# Refining a helical minibinder against a GNAT acetyltransferase

The starting design was a 64-residue, three-helix minibinder for a GNAT family N-acetyltransferase from Enterobacteriaceae.

Target: MSEFYSRAATVTDMPFIMGEFEDGARKGHFYEEILTSKVGKTFEQQLRLAIKTNEQGQYSGHFIYILLRRSDDKKVGLIWFCAALDPTGVPRLELRAVSVVKELRGKGYGSMLVSNMIA

Starting design: MSFIEKLKEELKEKLKEAKNPEEAIEAIKEIIEKINESDEPFSEEEIKKLAKAIEELMEEVFNS

Modelled complex:
Amino acid sequence: MSEFYSRAATVTDMPFIMGEFEDGARKGHFYEEILTSKVGKTFEQQLRLAIKTNEQGQYSGHFIYILLRRSDDKKVGLIWFCAALDPTGVPRLELRAVSVVKELRGKGYGSMLVSNMIA
Amino acid sequence: MSFIEKLKEELKEKLKEAKNPEEAIEAIKEIIEKINESDEPFSEEEIKKLAKAIEELMEEVFNS
Repeated sequence: MSEFYSRAATVTDMPFIMGEFEDGARKGHFYEEILTSKVGKTFEQQLRLAIKTNEQGQYSGHFIYILLRRSDDKKVGLIWFCAALDPTGVPRLELRAVSVVKELRGKGYGSMLVSNMIA
Repeated sequence: MSFIEKLKEELKEKLKEAKNPEEAIEAIKEIIEKINESDEPFSEEEIKKLAKAIEELMEEVFNS
């Protein structure tokens, strides 16, 4: 039996999602720019719109999933990937972010956030 | 079997063997990297189908 389960993110997950990104930024594992009010607000608004679009059954091009612990439904991780064009205009999947809460982390995998989210 | 089916089978096996969330996320990352490194250009519709397949495998493995 799986100890964990996953589901698509909803807008009610935004505090968890932003909390993980801000925590990563404060610890140097994510872009510090999201800690400024302007960049952080723009980032949150864009992500919230993508999640809301997905909730309505529409295509945002962003895929955000929450990993949960089955025993208590605690949110323990997230993954975000999107459909994007590479520099030559070819459609690709791009991994934007991954996070695993500190209590479940192994040797650093959950602290690696994808740098291309800012560039 | 097709390239896409081979990737889906590989992801399913890696997810079944994952012992923690970090290993599962790494498996998904590796599959995405293989898709991006492919010599085969994918249409926008094919990219949507690949994303959907990843979602379905995550649900199959984690929610079963």

Binder helices 2 and 3 lay across the target's strands. The binder's I25, I32, I47 and I54 met a largely hydrophobic surface that included target V98, L95, L93 and F81, while its tail reached the target's N-terminal strand.

All structures were predicted, and every change in binding came from a computer's assessment of them, not from experiment. Each candidate was built from, and compared with, the best design so far, called the baseline.

## Helix 1 and the ends of helix 2

The first candidate, E17K, reversed the charge of a helix 1 residue that had no consistent contact with the target. Predicted binding was essentially unchanged, and the baseline stood. The lysine stayed clear of the target too, which probably explains the indifference.

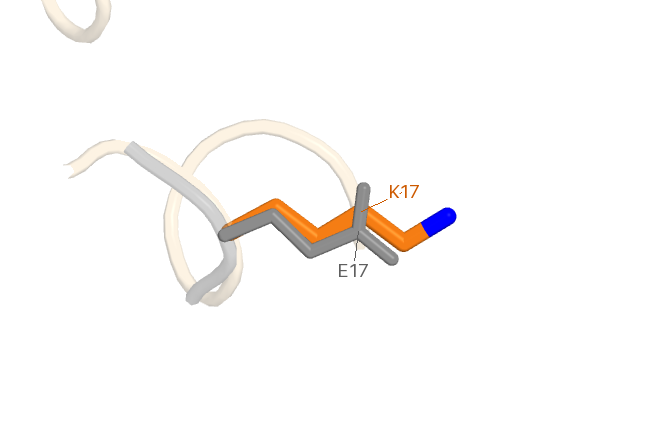
E17K, with no target residue near enough to draw; close-ups show old side chains in gray, new ones in orange and target residues in blue. Throughout, dashed lines are the polar contacts of just the one model drawn; a bond that most other predictions lack is treated as absent in the text.

Next came E22Y, E26D and A51E. E22 touched target V100, R105, Y109 and G110 and hydrogen-bonded to the backbone of G106 and G110; E26 grazed target Y109, and A51 rested against target F63. The set was predicted to impair binding and was dropped. No reliable bound structure emerged. Placing a charge against an aromatic ring at 51 was one possible cause.

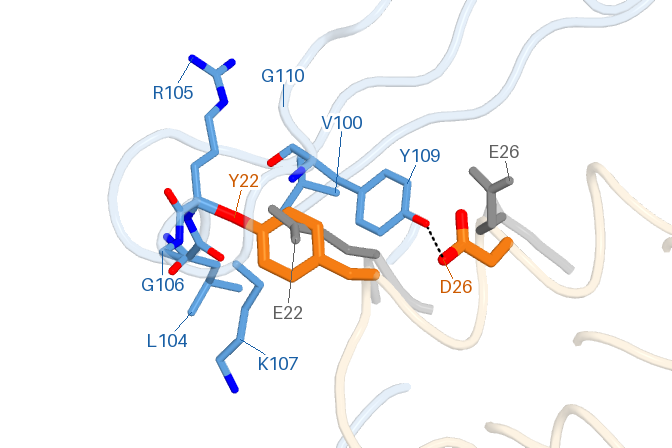
E22Y and E26D near target V100, R105, Y109 and G110.

N36S shortened a side chain that lay against target R92 and hydrogen-bonded to the backbone of target L93. Predicted binding was impaired, so asparagine stayed. The complex could not be modelled with confidence; serine may be too short to reach that backbone.

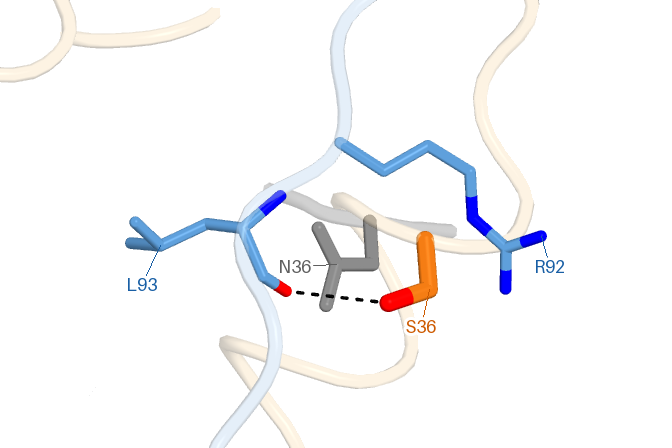
N36S beside target R92 and L93.

## Helix 3 and the loops at either side of the site

K52F replaced a helix 3 lysine that made no lasting target contact. It was predicted to improve binding and became the baseline. The phenylalanine settled against target Y59 and F63, and binder E40 gained a backbone hydrogen bond to target R92. The ring probably helped by covering aromatic surface that lysine had left unused.

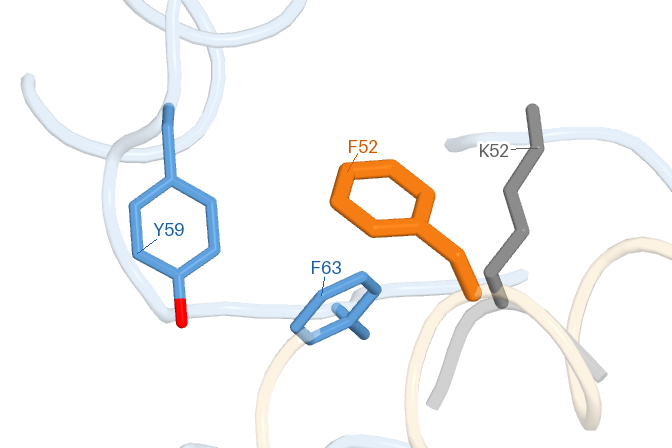
K52F with target Y59 and F63.

N20F, K29W and F52L followed together. N20 had skimmed target F4, K29 leaned on target L95, and F52 held its new aromatic contacts. The model predicted greatly impaired binding, and the candidate was discarded. Without a credible complex, crowding by the added rings could not be distinguished from loss of the ring at 52.

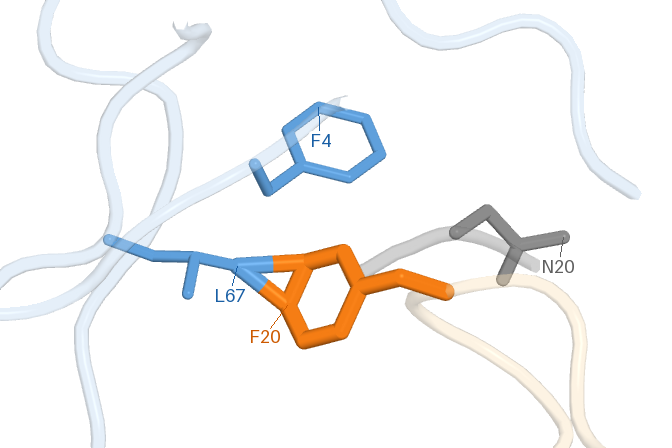
N20F near target F4 and L67.

Another candidate combined E22M, A51P and F62M. In this baseline, E22 touched target G108 and Y109, hydrogen-bonding to the latter's backbone, and A51 touched target F63. F62 lay along target F4, Y5 and S6, with a backbone hydrogen bond to R70. Binding was predicted to be severely impaired, and none was kept. The binder's placement became uncertain; proline, which disrupts helices, was a natural suspect, though it was not tested alone.

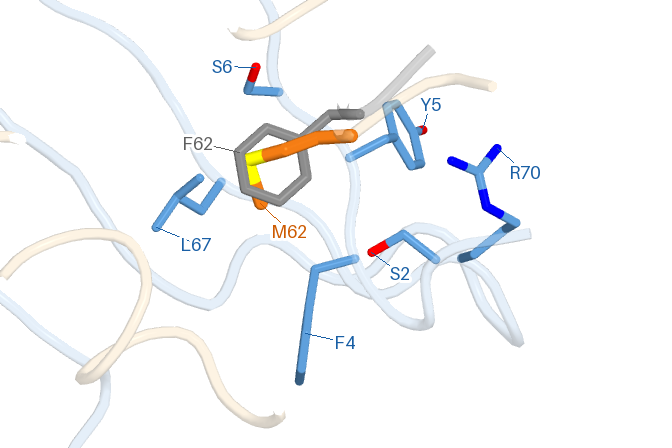
F62M among target F4, Y5, S6, L67 and R70.

## The C-terminal tail

N63W enlarged a tail residue that only brushed target Y5, S6 and R70. It made no appreciable difference to predicted binding and was not adopted. Tryptophan contacted target Y5, S6 and R7 and hydrogen-bonded to the S6 backbone, but binder S38 and E40 lost their backbone hydrogen bonds to target R92. Gains and losses may have cancelled.

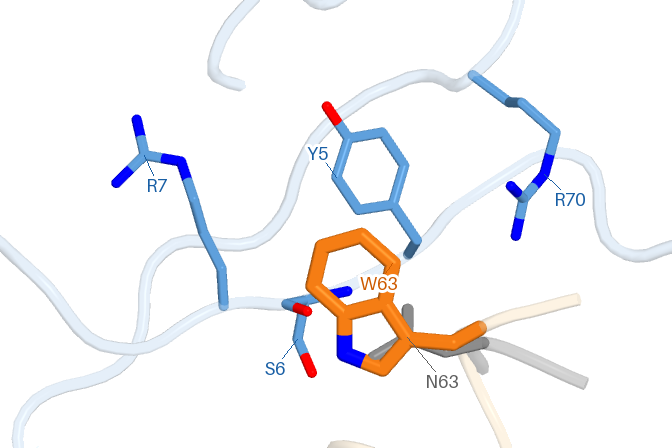
N63W alongside target Y5, S6, R7 and R70.

N63Y put a different ring in place of the same loosely engaged asparagine. Predicted binding again held level, leaving the baseline in place. Tyrosine reproduced tryptophan's contacts and losses, although binder N36 gained a backbone hydrogen bond to target R92.

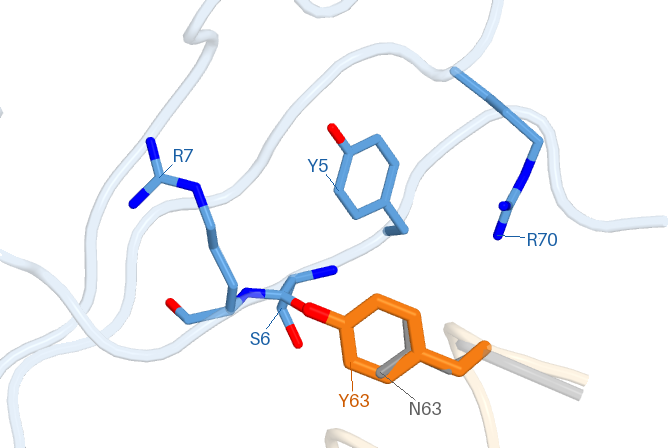
N63Y alongside target Y5, S6, R7 and R70.

E26N, I54E and F62R altered a glancing contact with target Y109, a hydrophobic contact with target F81, and the tail's hold on target F4, Y5 and S6, respectively. Together they were predicted to impair binding sharply and were rejected. No dependable binding mode was found. Charging two hydrophobic interface positions was plausibly costly, since buried charges give up their surrounding water.

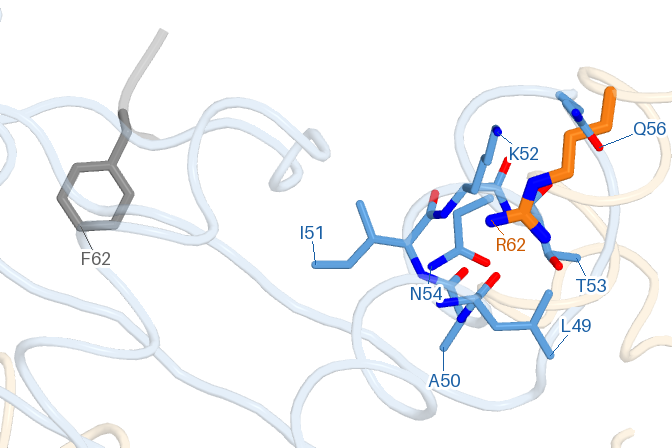
F62R, with the variant overlaid on the earlier design's pose, near target L49 to N54 and Q56.

N63L offered an aliphatic replacement for the asparagine skimming target Y5, S6 and R70. Predicted binding hardly moved, and asparagine remained. Leucine touched only target Y5, and the same S38 and E40 bonds disappeared. Three substitutions without a clear effect suggested that this side chain mattered little.

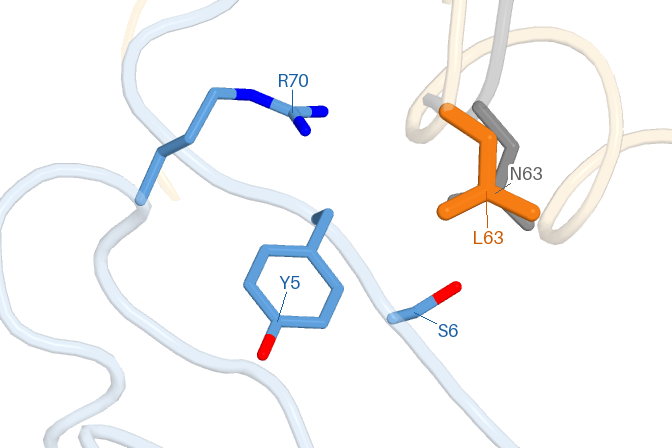
N63L near target Y5, S6 and R70.

## The faces of helices 2 and 3

E9K, E44F and K48V arrived together. E9 lay away from the interface, E44 touched target P91, and K48 touched target Y59. The combination was predicted to improve binding, and all three entered the baseline. F44 spread across target A83, A84, L85 and P91, V48 kept the Y59 contact, and K9 remained uninvolved. Binder A24 and A51 also reached target F4 and F81, respectively, while backbone bonding to target R92 passed from S38 and E40 to N36. The broader nonpolar contact at 44 was the likeliest contributor, but no candidate isolated it.

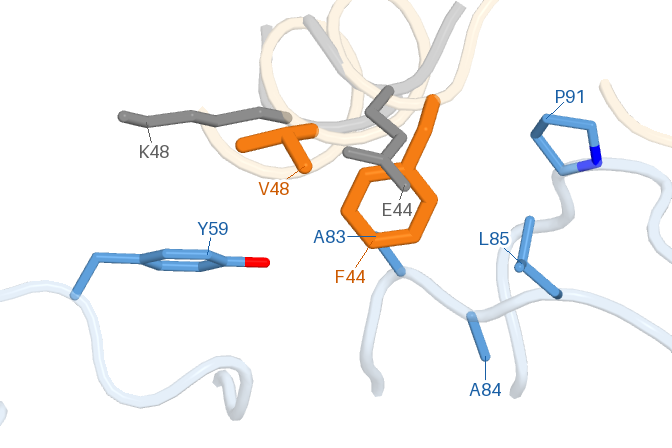
E44F and K48V with target Y59, A83, A84, L85 and P91.

E55V removed a glutamate that lay against target F63 and Y65 and hydrogen-bonded to Y65. This was predicted to impair binding greatly, so glutamate was retained. Valine still touched Y65 but could not form the bond. The binder moved, with its P21 leaving target F4 and its E22 leaving target V100 and Y109, despite new contacts elsewhere. The hydrogen bond may have helped set the whole binder's position.

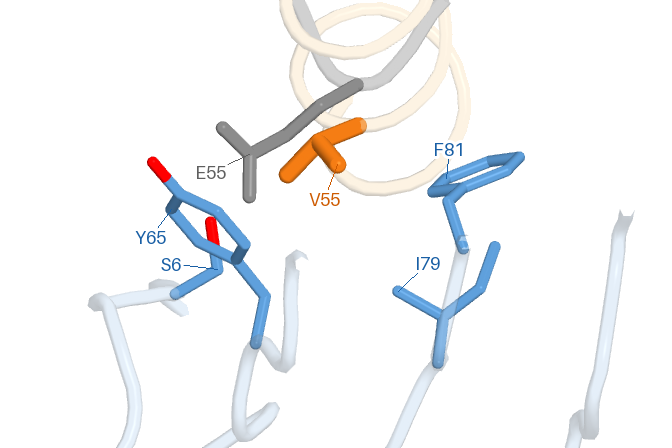
E55V near target S6, Y65, I79 and F81, with the old binder overlaid on the new pose.

K29L, V48L and M58H changed residues touching target L95, Y59 and Y65, respectively. Predicted binding was heavily impaired, and the baseline stayed. Both leucines preserved the old contacts, with L48 adding target A83, but H58 left Y65 to hydrogen-bond with target S6. Binder E59 lost its hydrogen bond to Y65, and A24 lost target F4. Disruption around Y65 was again a plausible cause, though the mutations could not be separated.

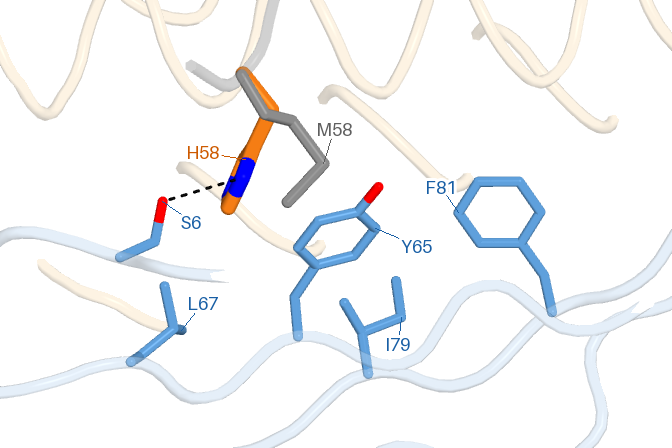
M58H among target S6, Y65, L67, I79 and F81.

K19R, I32Y and N36H came next. K19 grazed target F4, I32 sat against target L93 and L95, and N36 hydrogen-bonded with target R92 and the L93 backbone. The trio was predicted to impair binding drastically and was set aside. It yielded no trustworthy complex. Tyrosine may have crowded the leucines, and histidine may have missed asparagine's bond to L93.

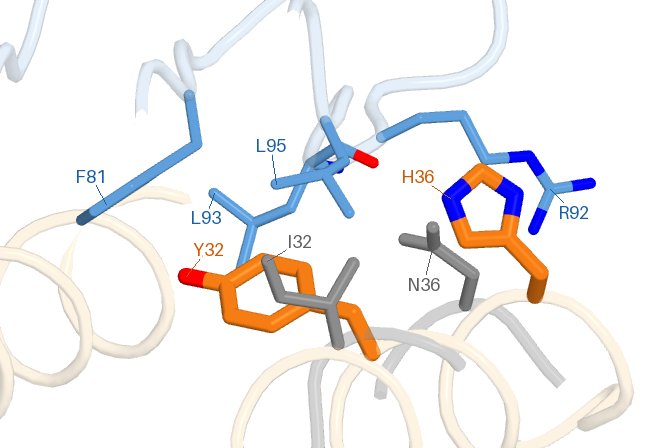
I32Y and N36H, with the variant overlaid on the earlier design's pose, near target F81, R92, L93 and L95.

## The N-terminal strand and the surface under helix 2

F62L trimmed the tail residue that touched target S2, F4, Y5 and S6 and made a backbone hydrogen bond to R70. It was predicted to improve binding greatly and became the baseline. Leucine kept target F4, Y5 and S6 and traded the R70 bond for hydrogen bonds to S6, including a backbone-to-backbone bond. Its compact, branched shape probably let the tail settle against the strand. Methionine and arginine had appeared here only alongside other mutations, so their individual effects remained unknown.

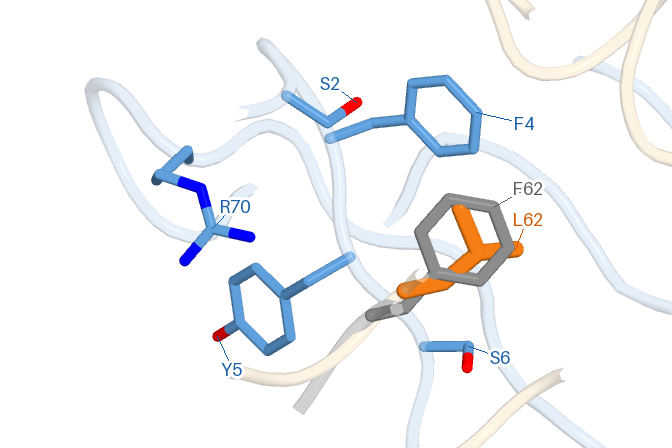
F62L with target S2, F4, Y5, S6 and R70.

I47V, E55M and L62F were then combined. I47 contacted target A83, P91, R92 and L93, E55 hydrogen-bonded to target Y65, and L62 held the target's N-terminal strand. Binding was predicted to be far weaker, and all three were dropped. The complex could no longer be modelled convincingly. The candidate had both undone the previous gain and removed the glutamate whose replacement had already proved costly.

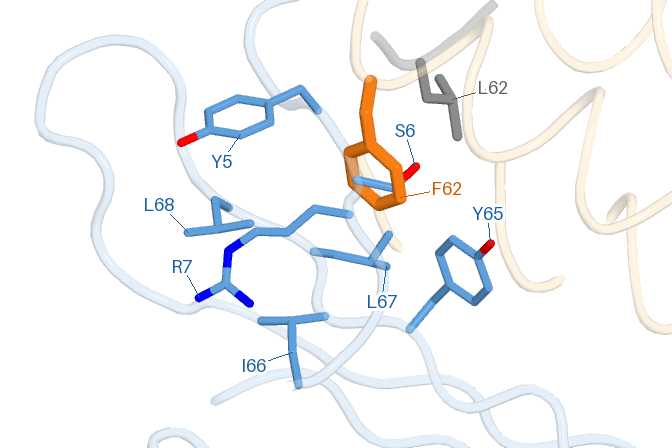
L62F, with the variant overlaid on the earlier design's pose, near target Y5 to R7 and Y65 to L68.

I28F enlarged a helix 2 residue that only lightly met target I79. The prediction was a steep impairment of binding, so isoleucine stayed. Phenylalanine engaged I79 more fully, but binder A24 and L62 both lost target F4, and L62 lost its backbone-to-backbone bond with target S6. The ring may have acted as a wedge, gaining local contact at the expense of more useful interactions.

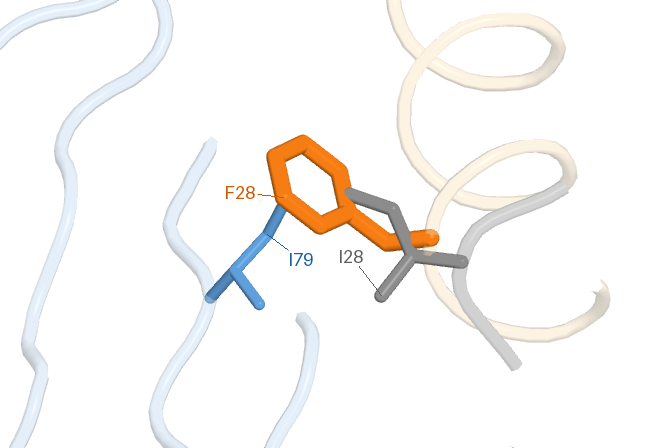
I28F next to target I79.

E22Q neutralized a glutamate that now contacted just target Y109. Predicted binding stayed about level, and the mutation was not taken up. Glutamine kept that contact and hydrogen-bonded to the backbone of target G110, suggesting that the negative charge was dispensable.

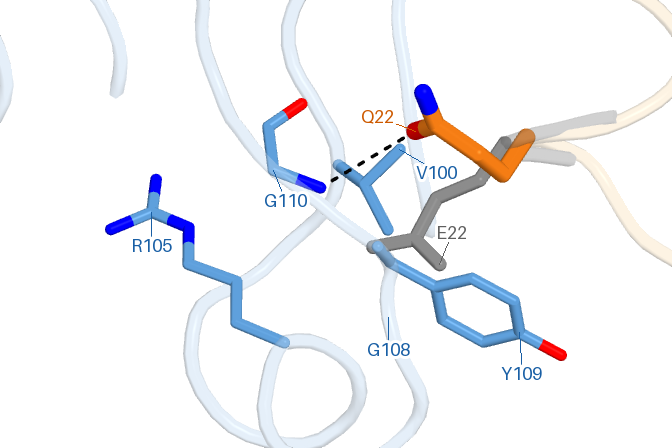
E22Q near target V100, R105, G108, Y109 and G110.

## The whole interface

The best design carried E9K, E44F, K48V, K52F and F62L. Its interface was modelled confidently, and it was predicted to bind far better than the starting design.

Final design: MSFIEKLKKELKEKLKEAKNPEEAIEAIKEIIEKINESDEPFSFEEIVKLAFAIEELMEEVLNS

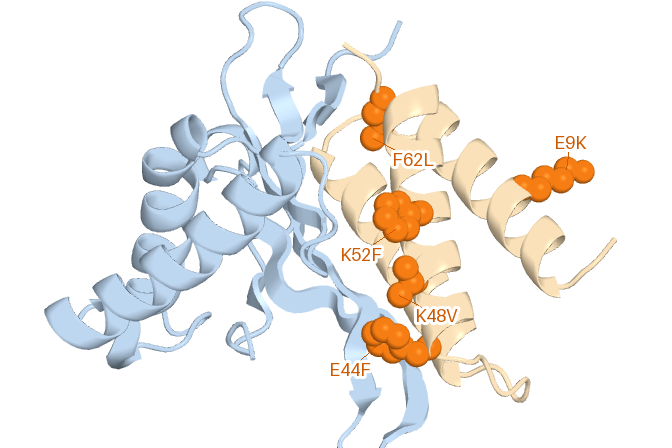
The final complex, with the target in pale blue, the binder in pale orange and side chains that differ from the start as orange spheres.

The predictions favored a hydrophobic center, with binder I25, I32, I47 and I54 covering target V98, L95, L93 and F81, extended by aromatic rings at its edge. Phenylalanine at binder position 52 suited target Y59 and F63; another at 44, favored as part of a combination, covered target A83 to L85 and P91. At 62, leucine was strongly preferred to phenylalanine, with the tail's backbone bonded to target S6.

They also favored keeping two polar anchors: binder N36 to the backbone of target L93, and binder E55 to target Y65. Binder positions 17 and 63 tolerated the substitutions tried, and 22 accepted glutamine. The clearest things to avoid were shortening either anchor and adding a bulky ring at 28. Charges at 51, 54 or 62 and proline within helix 3 also looked unfavorable, although that evidence came only from combined mutations.